A phenylalanine on one strand of the target, a DUF2948 domain-containing protein from Alphaproteobacteria, lies under a cluster of nonpolar side chains from a 94-residue minibinder. Nearby, the binder's N-terminus runs alongside another target strand, joined to it by backbone hydrogen bonds. The structures and binding effects described here are all computed predictions, with no bench measurement behind them.

Target sequence: MKSNNVIKKKSNEENDYNFKRLKLKFLEKNDLKIFSSLCQDGIFSINEMIFDHNEKSFIATFSRFCWEFVDKGIKENKYFRVVSGIRVYNVKNIKYENLKNIDSSKFINLLSVDINKNNLILNFSSDITIKLLIGKIKIFLDDLDMPWPTGKKPFHK

Starting binder: ERERLAPEASLEEMLASFLESEGLDPPDLDDPEGLVIRAAGFAFLVGMFQPDAPRKEEAEEGFRESVEAARAKGASDEEITRRLAALLEAFAYR

Backbone model:
């Protein structure tokens, strides 16, 4: 007998939103505003922030709020999240503030992404900042699974 | 090759931090409901690991063990499935 006691199959409501997993590249400074908007209020595990020395890339997985559906979601009081991954290439150096003194089991929210010259700046909750000194901008954002429903929109204040 | 930016935390520490962030007290492991909450927490953690991370399989095992413990304490498969779905939907916004 096969087990069927875990998670229900996704509902037909997800099909009504014409879900398509994001698979995006951000290659220029002008692309970063869109990248920041798509990832805003994403829930990141501090413990799953990784640097790959062979590829010189910063890697993280997170629960992304599906901002692309929010206007329809407001009318129906339905919002969605999806597990996503980012990979930032061409990282020469990483500096961070306030990360050392936080419990690494914690989860933090991405608030914004900025760039100042060649520093890509990830601003998180709890005053945590990760600064990536990069060469050429090359960032991938990939949704790793299908979205799931949530009844709540992220709260900024 | 791959290096964490922060010291590695245990799965139990990550579970406790996640449940605390959702406003939940530590689950009562003698109660089937507490074990279902624990299983839901592990199900969330499974999704947060890189697809190829060894910790993903460990979280899946934690999920299965918690479900089996809840069943051993008398929860039906239907009750467990219903509660898991409700909890995971409630968790997904934090």
């Amino acid at each position: 007998m096969k087990s069927n006691n875990v998670i229900k199959k996704k509902s037909n409501e997800e099909n009504d939103y014409n879900f398509k997993r994001l698979k995006l590249k951000f290659l220029e400074k002008n692309d970063l505003k869109i990248f920041s908007s798509l990832c805003q209020d994403g829930i990141f595990s501090i413990n799953e922030m990784i640097f790959d020395h062979n590829e010189k890339s910063f890697i993280a997985t997170f629960s992304r709020f599906c901002w692309e559906f929010v206007d329809k979601g407001i009318k129906e009081n339905k919002y969605f999240r999806v597990v996503s991954g980012i990979r930032v290439y061409n990282v020469k150096n990483i500096k961070y503030e306030n990360l050392k003194n936080i419990d690494s089991s914690k989860f933090i929210n991405l608030l914004s992404v900025d760039i100042n010259k060649n520093n890509l700046i990830l601003n998180f909750s709890s005053d945590i900042t990760i600064k990536l000194l990069i060469g050429k901008i090359k960032i991938f954002l990939d949704d790793l699974d299908m979205p799931w429903p949530t009844g709540k929109k992220p709260f900024h204040k | 090759e791959r290096e964490r930016l922060a010291p590695e935390a245990s799965l139990e520490e990550m579970l406790a931090s996640f449940l605390e962030s959702e406003g939940l007290d530590p689950p009562d492991l003698d109660d089937p409901e507490g074990l279902v909450i624990r299983a839901a927490g592990f199900a969330f953690l499974v999704g947060m690991f890189q697809p190829d991370a060894p910790r993903k399989e460990e979280a899946e095992e934690g999920f299965r063990e918690s479900v089996e413990a809840a069943r051993a304490k008398g929860a039906s498969d239907e009750e467990i499935t219903r509660r898991l779905a409700a909890l995971l939907e409630a968790f997904a916004y934090r």

That phenylalanine is the target's F107, and the paired stretch is its M49 to H53. Each round changes the binder and compares it with the reference, the best design up to that point.

Round 1 makes E13→Q + F18→L in the binder's first helix. E13 grazes target S105, while F18 rests against target F107. Predicted binding is reduced. Q13 still grazes S105, but L18 hardly reaches F107. Losing the aromatic contact is the likelier cause, though the two changes are not separated.

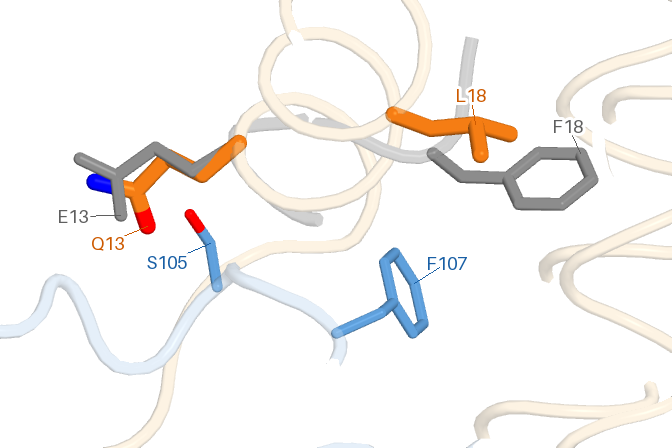
E13→Q + F18→L beside target S105 and F107, with old side chains gray, new ones orange and target residues blue. Each close-up shows one of several predicted models, with close polar atoms joined by dashes; the text counts only contacts that most of the models share.

Round 2 combines R4→M + M48→Q. On the binder's strand, R4 hydrogen-bonds to target N47 and forms a salt bridge with E48. The binder's loop residue M48 lies against target F44, F62 and F107. This is a much poorer predicted binder, with no reliable placement on the target. Removing a charged partner and putting an amide among aromatic rings could each be responsible.

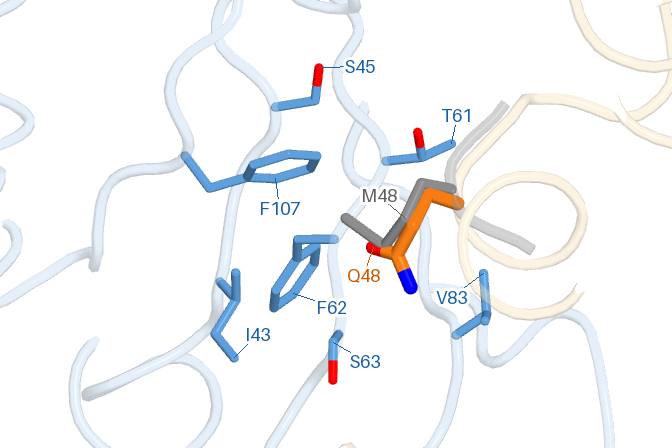
M48→Q near target I43, T61, F62 and F107.

Round 3 tries E3→D. This strand residue pairs its backbone with target F51 and hydrogen-bonds to H53. The variant is inferior by the score. D3 keeps both interactions, so the contacts do not explain the decline.

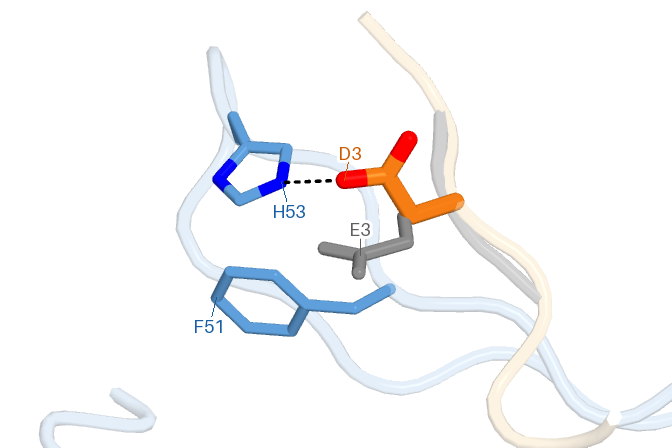
E3→D with target F51 and H53.

In round 4, L45→F alters a residue of the second helix that just brushes target F107. Predicted binding is greatly reduced, and no dependable complex emerges. The rigid, larger ring may crowd either F107 or the binder's own core.

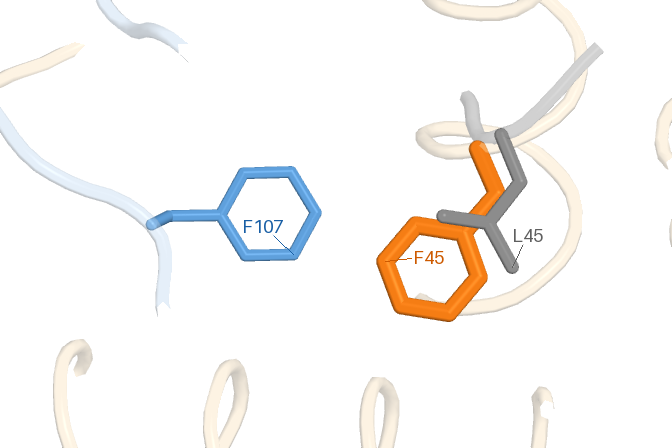
L45→F next to target F107.

Round 5 makes L5→Y, just past the binder's strand. L5 pairs its backbone with target M49 and nestles among M49, I50, F51, F58 and I94. The result is far inferior by the score, and the binder has no trustworthy pose. This nonpolar pocket probably suits a branched aliphatic side chain better than a ring with a polar tip.

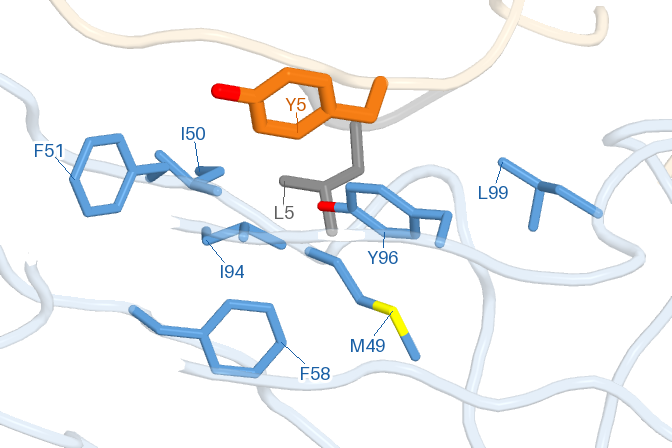
L5→Y among target M49, I50, F51, F58 and I94.

Round 6 brings Q50→R + V67→T. The binder's loop residue Q50 leans on target T61, while V67, in the third helix, has no consistent target contact. Predicted binding is greatly improved, and both changes enter the reference. R50 only skims target T61, V83 and L144, and T67 still has no consistent partner. Elsewhere, binder M14 gains contact with target F107 and binder F44 and M48 with target I43, while binder R4 loses its salt bridge. The helices may be settling better onto the nonpolar patch, but neither change can be credited alone.

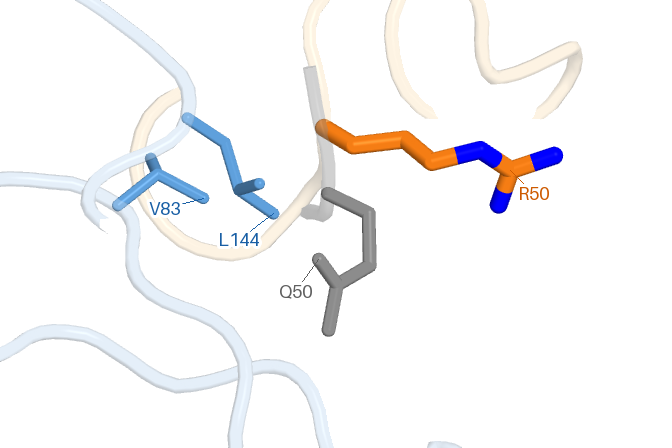
Q50→R near target V83 and L144.

Round 7 pairs E3→D + E89→S. E3 bonds to target F51 and H53, and E89, in the fourth helix, lightly touches target G151 and K152. Predicted binding is sharply reduced, leaving no credible pose. D3 was already unfavorable by itself, and removing an acid near K152 may add to the cost.

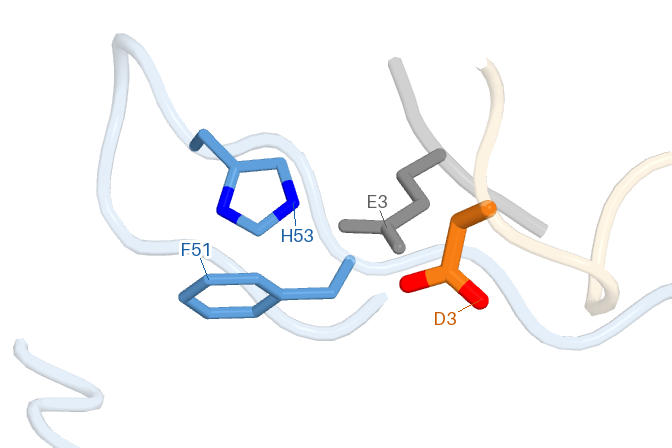
E3→D alongside target F51 and H53.

Round 8 tests R4→L, where the arginine now hydrogen-bonds to the backbone of target N47. It is a poorer predicted binder. L4 makes only glancing contact with target N47, M49 and I50. Like the earlier methionine, it has no side-chain hydrogen-bond donor, which probably matters at this polar spot.

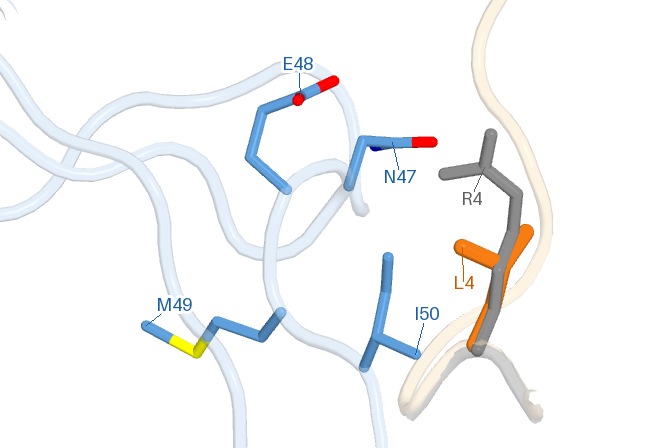
R4→L with target N47, E48, M49 and I50.

Round 9 makes A6→L in the loop after the binder's strand, where alanine scarcely reaches target I46 and S104. The variant is superior by the score, so L6 joins R50 and T67 in the reference. The leucine sits against target I46, L99 and S104, apparently filling a largely nonpolar recess that a methyl group leaves open. Its neighbors also gain contacts: binder R4 recovers the salt bridge to target E48, and the backbone of binder A9 bonds to target S104.

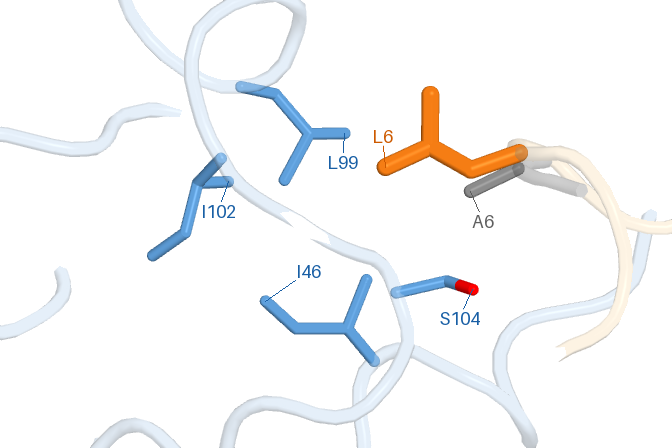
A6→L among target I46, L99, I102 and S104.

In round 10 the change is M14→F, at a first-helix residue lying against target N47, S105 and F107. Predicted binding is much reduced. F14 keeps those partners and adds target S45, but binder F18 loses F107, and binder M48 loses target F44 and S45. The stiff ring seems to displace neighbors that flexible methionine accommodates.

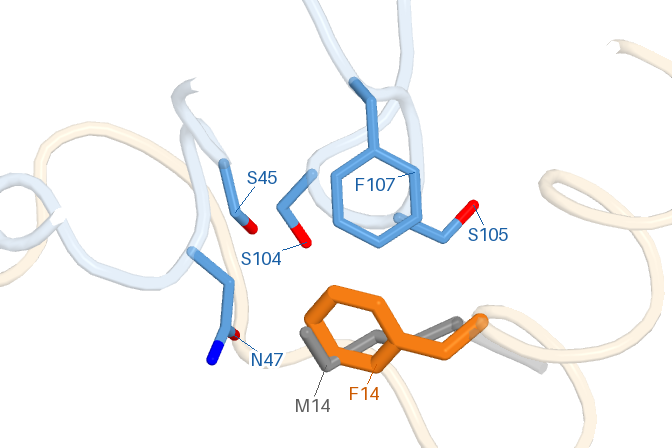
M14→F with target S45, N47, S105 and F107.

Round 11 combines L5→Y + E13→F. L5 now sits among target M49, I50, F58 and Y96, and E13 grazes target S105. This is a far poorer predicted binder, without a reliable pose. Tyrosine alone had the same effect in round 5, so little can be concluded about F13.

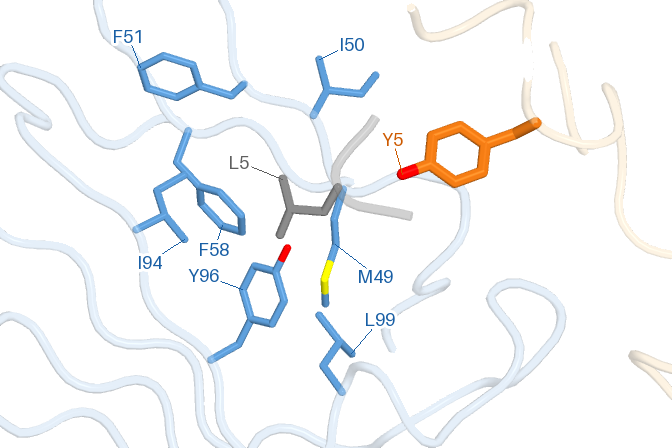
L5→Y in the pocket formed by target M49, I50, F58 and Y96.

Round 12 makes E3→Q + P51→L. E3 has its bonds to target F51 and H53, and the binder's loop residue P51 rests on target L144 and D145. The pair is far inferior by the score. Q3 preserves both bonds, whereas L51 retains only L144. Binder M14 also loses target F107 and binder M48 loses target I43, although some contacts form elsewhere. Proline may hold this loop in shape, but the lost charge at position 3 could contribute too.

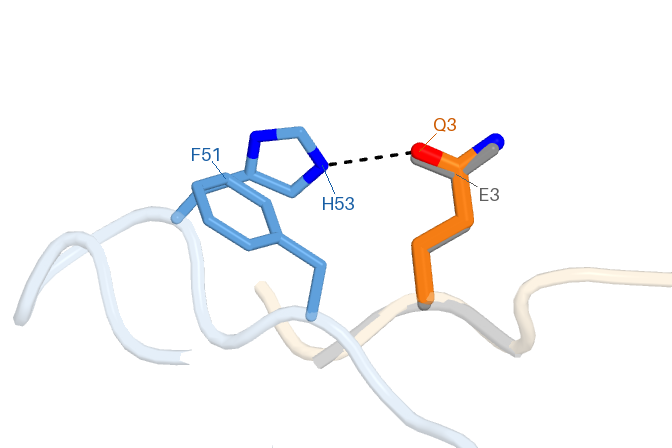
E3→Q beside target F51 and H53.

Round 13 tries E1→Y + A43→Q. The backbone of E1 bonds to target H53 and N54, while A43, in the second helix, has no regular target partner. Predicted binding is essentially unchanged, and the reference stays. Y1 keeps the H53 bond but not the one to N54, and Q43 finds no regular partner either. The tolerance presumably reflects how little these side chains take part.

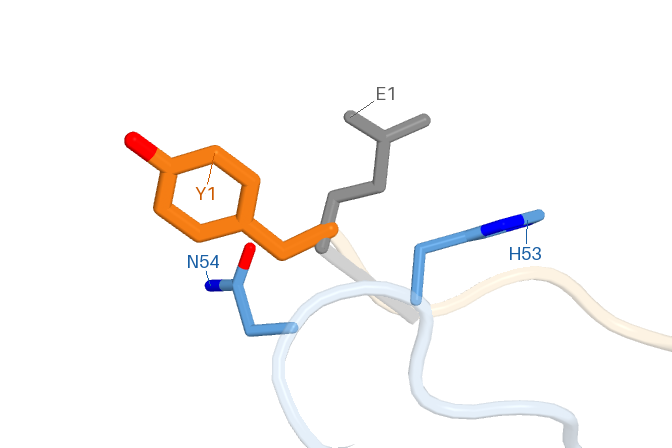
E1→Y near target H53 and N54.

Round 14 makes L5→H, replacing the leucine that bonds to target M49 and contacts I50, F58 and Y96. Predicted binding is heavily reduced. H5 holds no consistent contact, and binder R2 loses its salt bridge to target D52. As with tyrosine, a polar ring seems ill suited to the pocket, and the disturbance appears to spread along the strand.

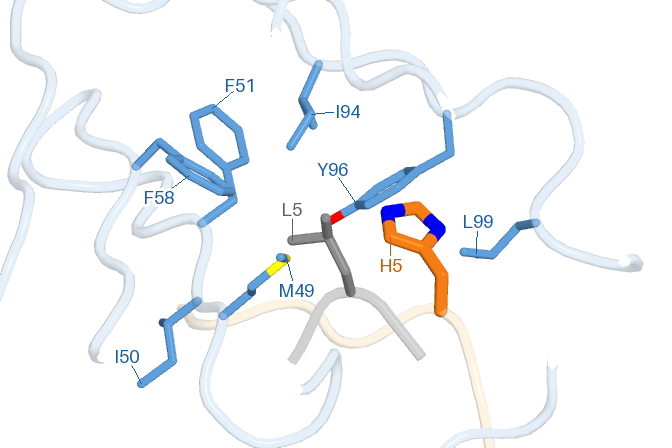
L5→H among target M49, I50, F58 and Y96.

Round 15 joins F44→W + F91→E. The binder's F44, in the second helix, rests against target F107, and its F91, near the C-terminus, brushes target K152. The variant is a much poorer predicted binder and cannot be placed with confidence. Tryptophan may overfill the space by F107, or glutamate may disrupt the binder's own packing; the two possibilities remain unresolved.

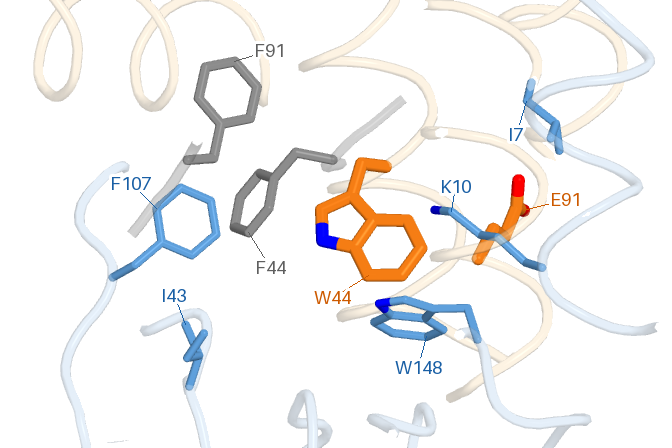
F44→W + F91→E with target I7, K10, I43, F107 and W148.

The best design overall is the one from round 9, carrying A6→L + Q50→R + V67→T. It is far superior to the start by the score, and its interface is predicted with confidence. In this complex, binder R50 rests on target L144 and binder T67 on target S3.

Final binder: ERERLLPEASLEEMLASFLESEGLDPPDLDDPEGLVIRAAGFAFLVGMFRPDAPRKEEAEEGFRESTEAARAKGASDEEITRRLAALLEAFAYR

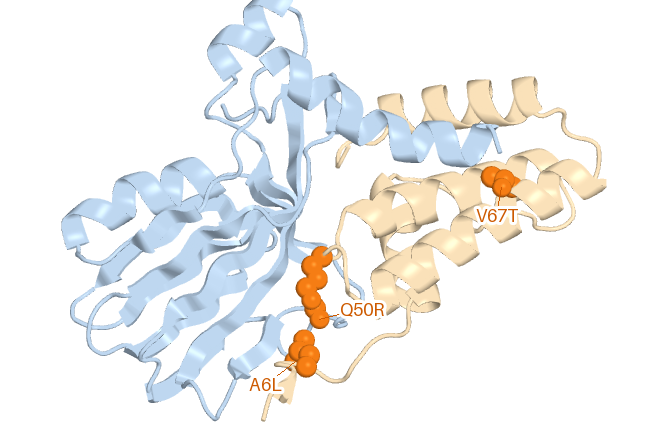
The whole final complex, with the target pale blue, the binder pale orange and the side chains changed from the start as orange spheres.

The predictions favor a binder that pairs its backbone with the target's M49 to H53 and anchors that stretch with two leucines: L5 in the pocket of target M49, I50, F58 and Y96, and L6 against target I46 and L99. Along the same stretch, they prefer glutamate to aspartate at binder position 3 and arginine to leucine at position 4, facing target N47 and E48. Binder R2 supplies a salt bridge to target D52, while position 1 appears tolerant.

Around target F107, the predictions favor keeping the binder's nonpolar cluster of M14, F18, F44, L45 and M48, with P51 by target L144 and with R50 and T67 retained as a pair. The clearest things to avoid are polar rings at binder position 5 and phenylalanine at 14 or 45. Added bulk helps predicted binding where alanine leaves room, but tends to hurt where the interface already looks full.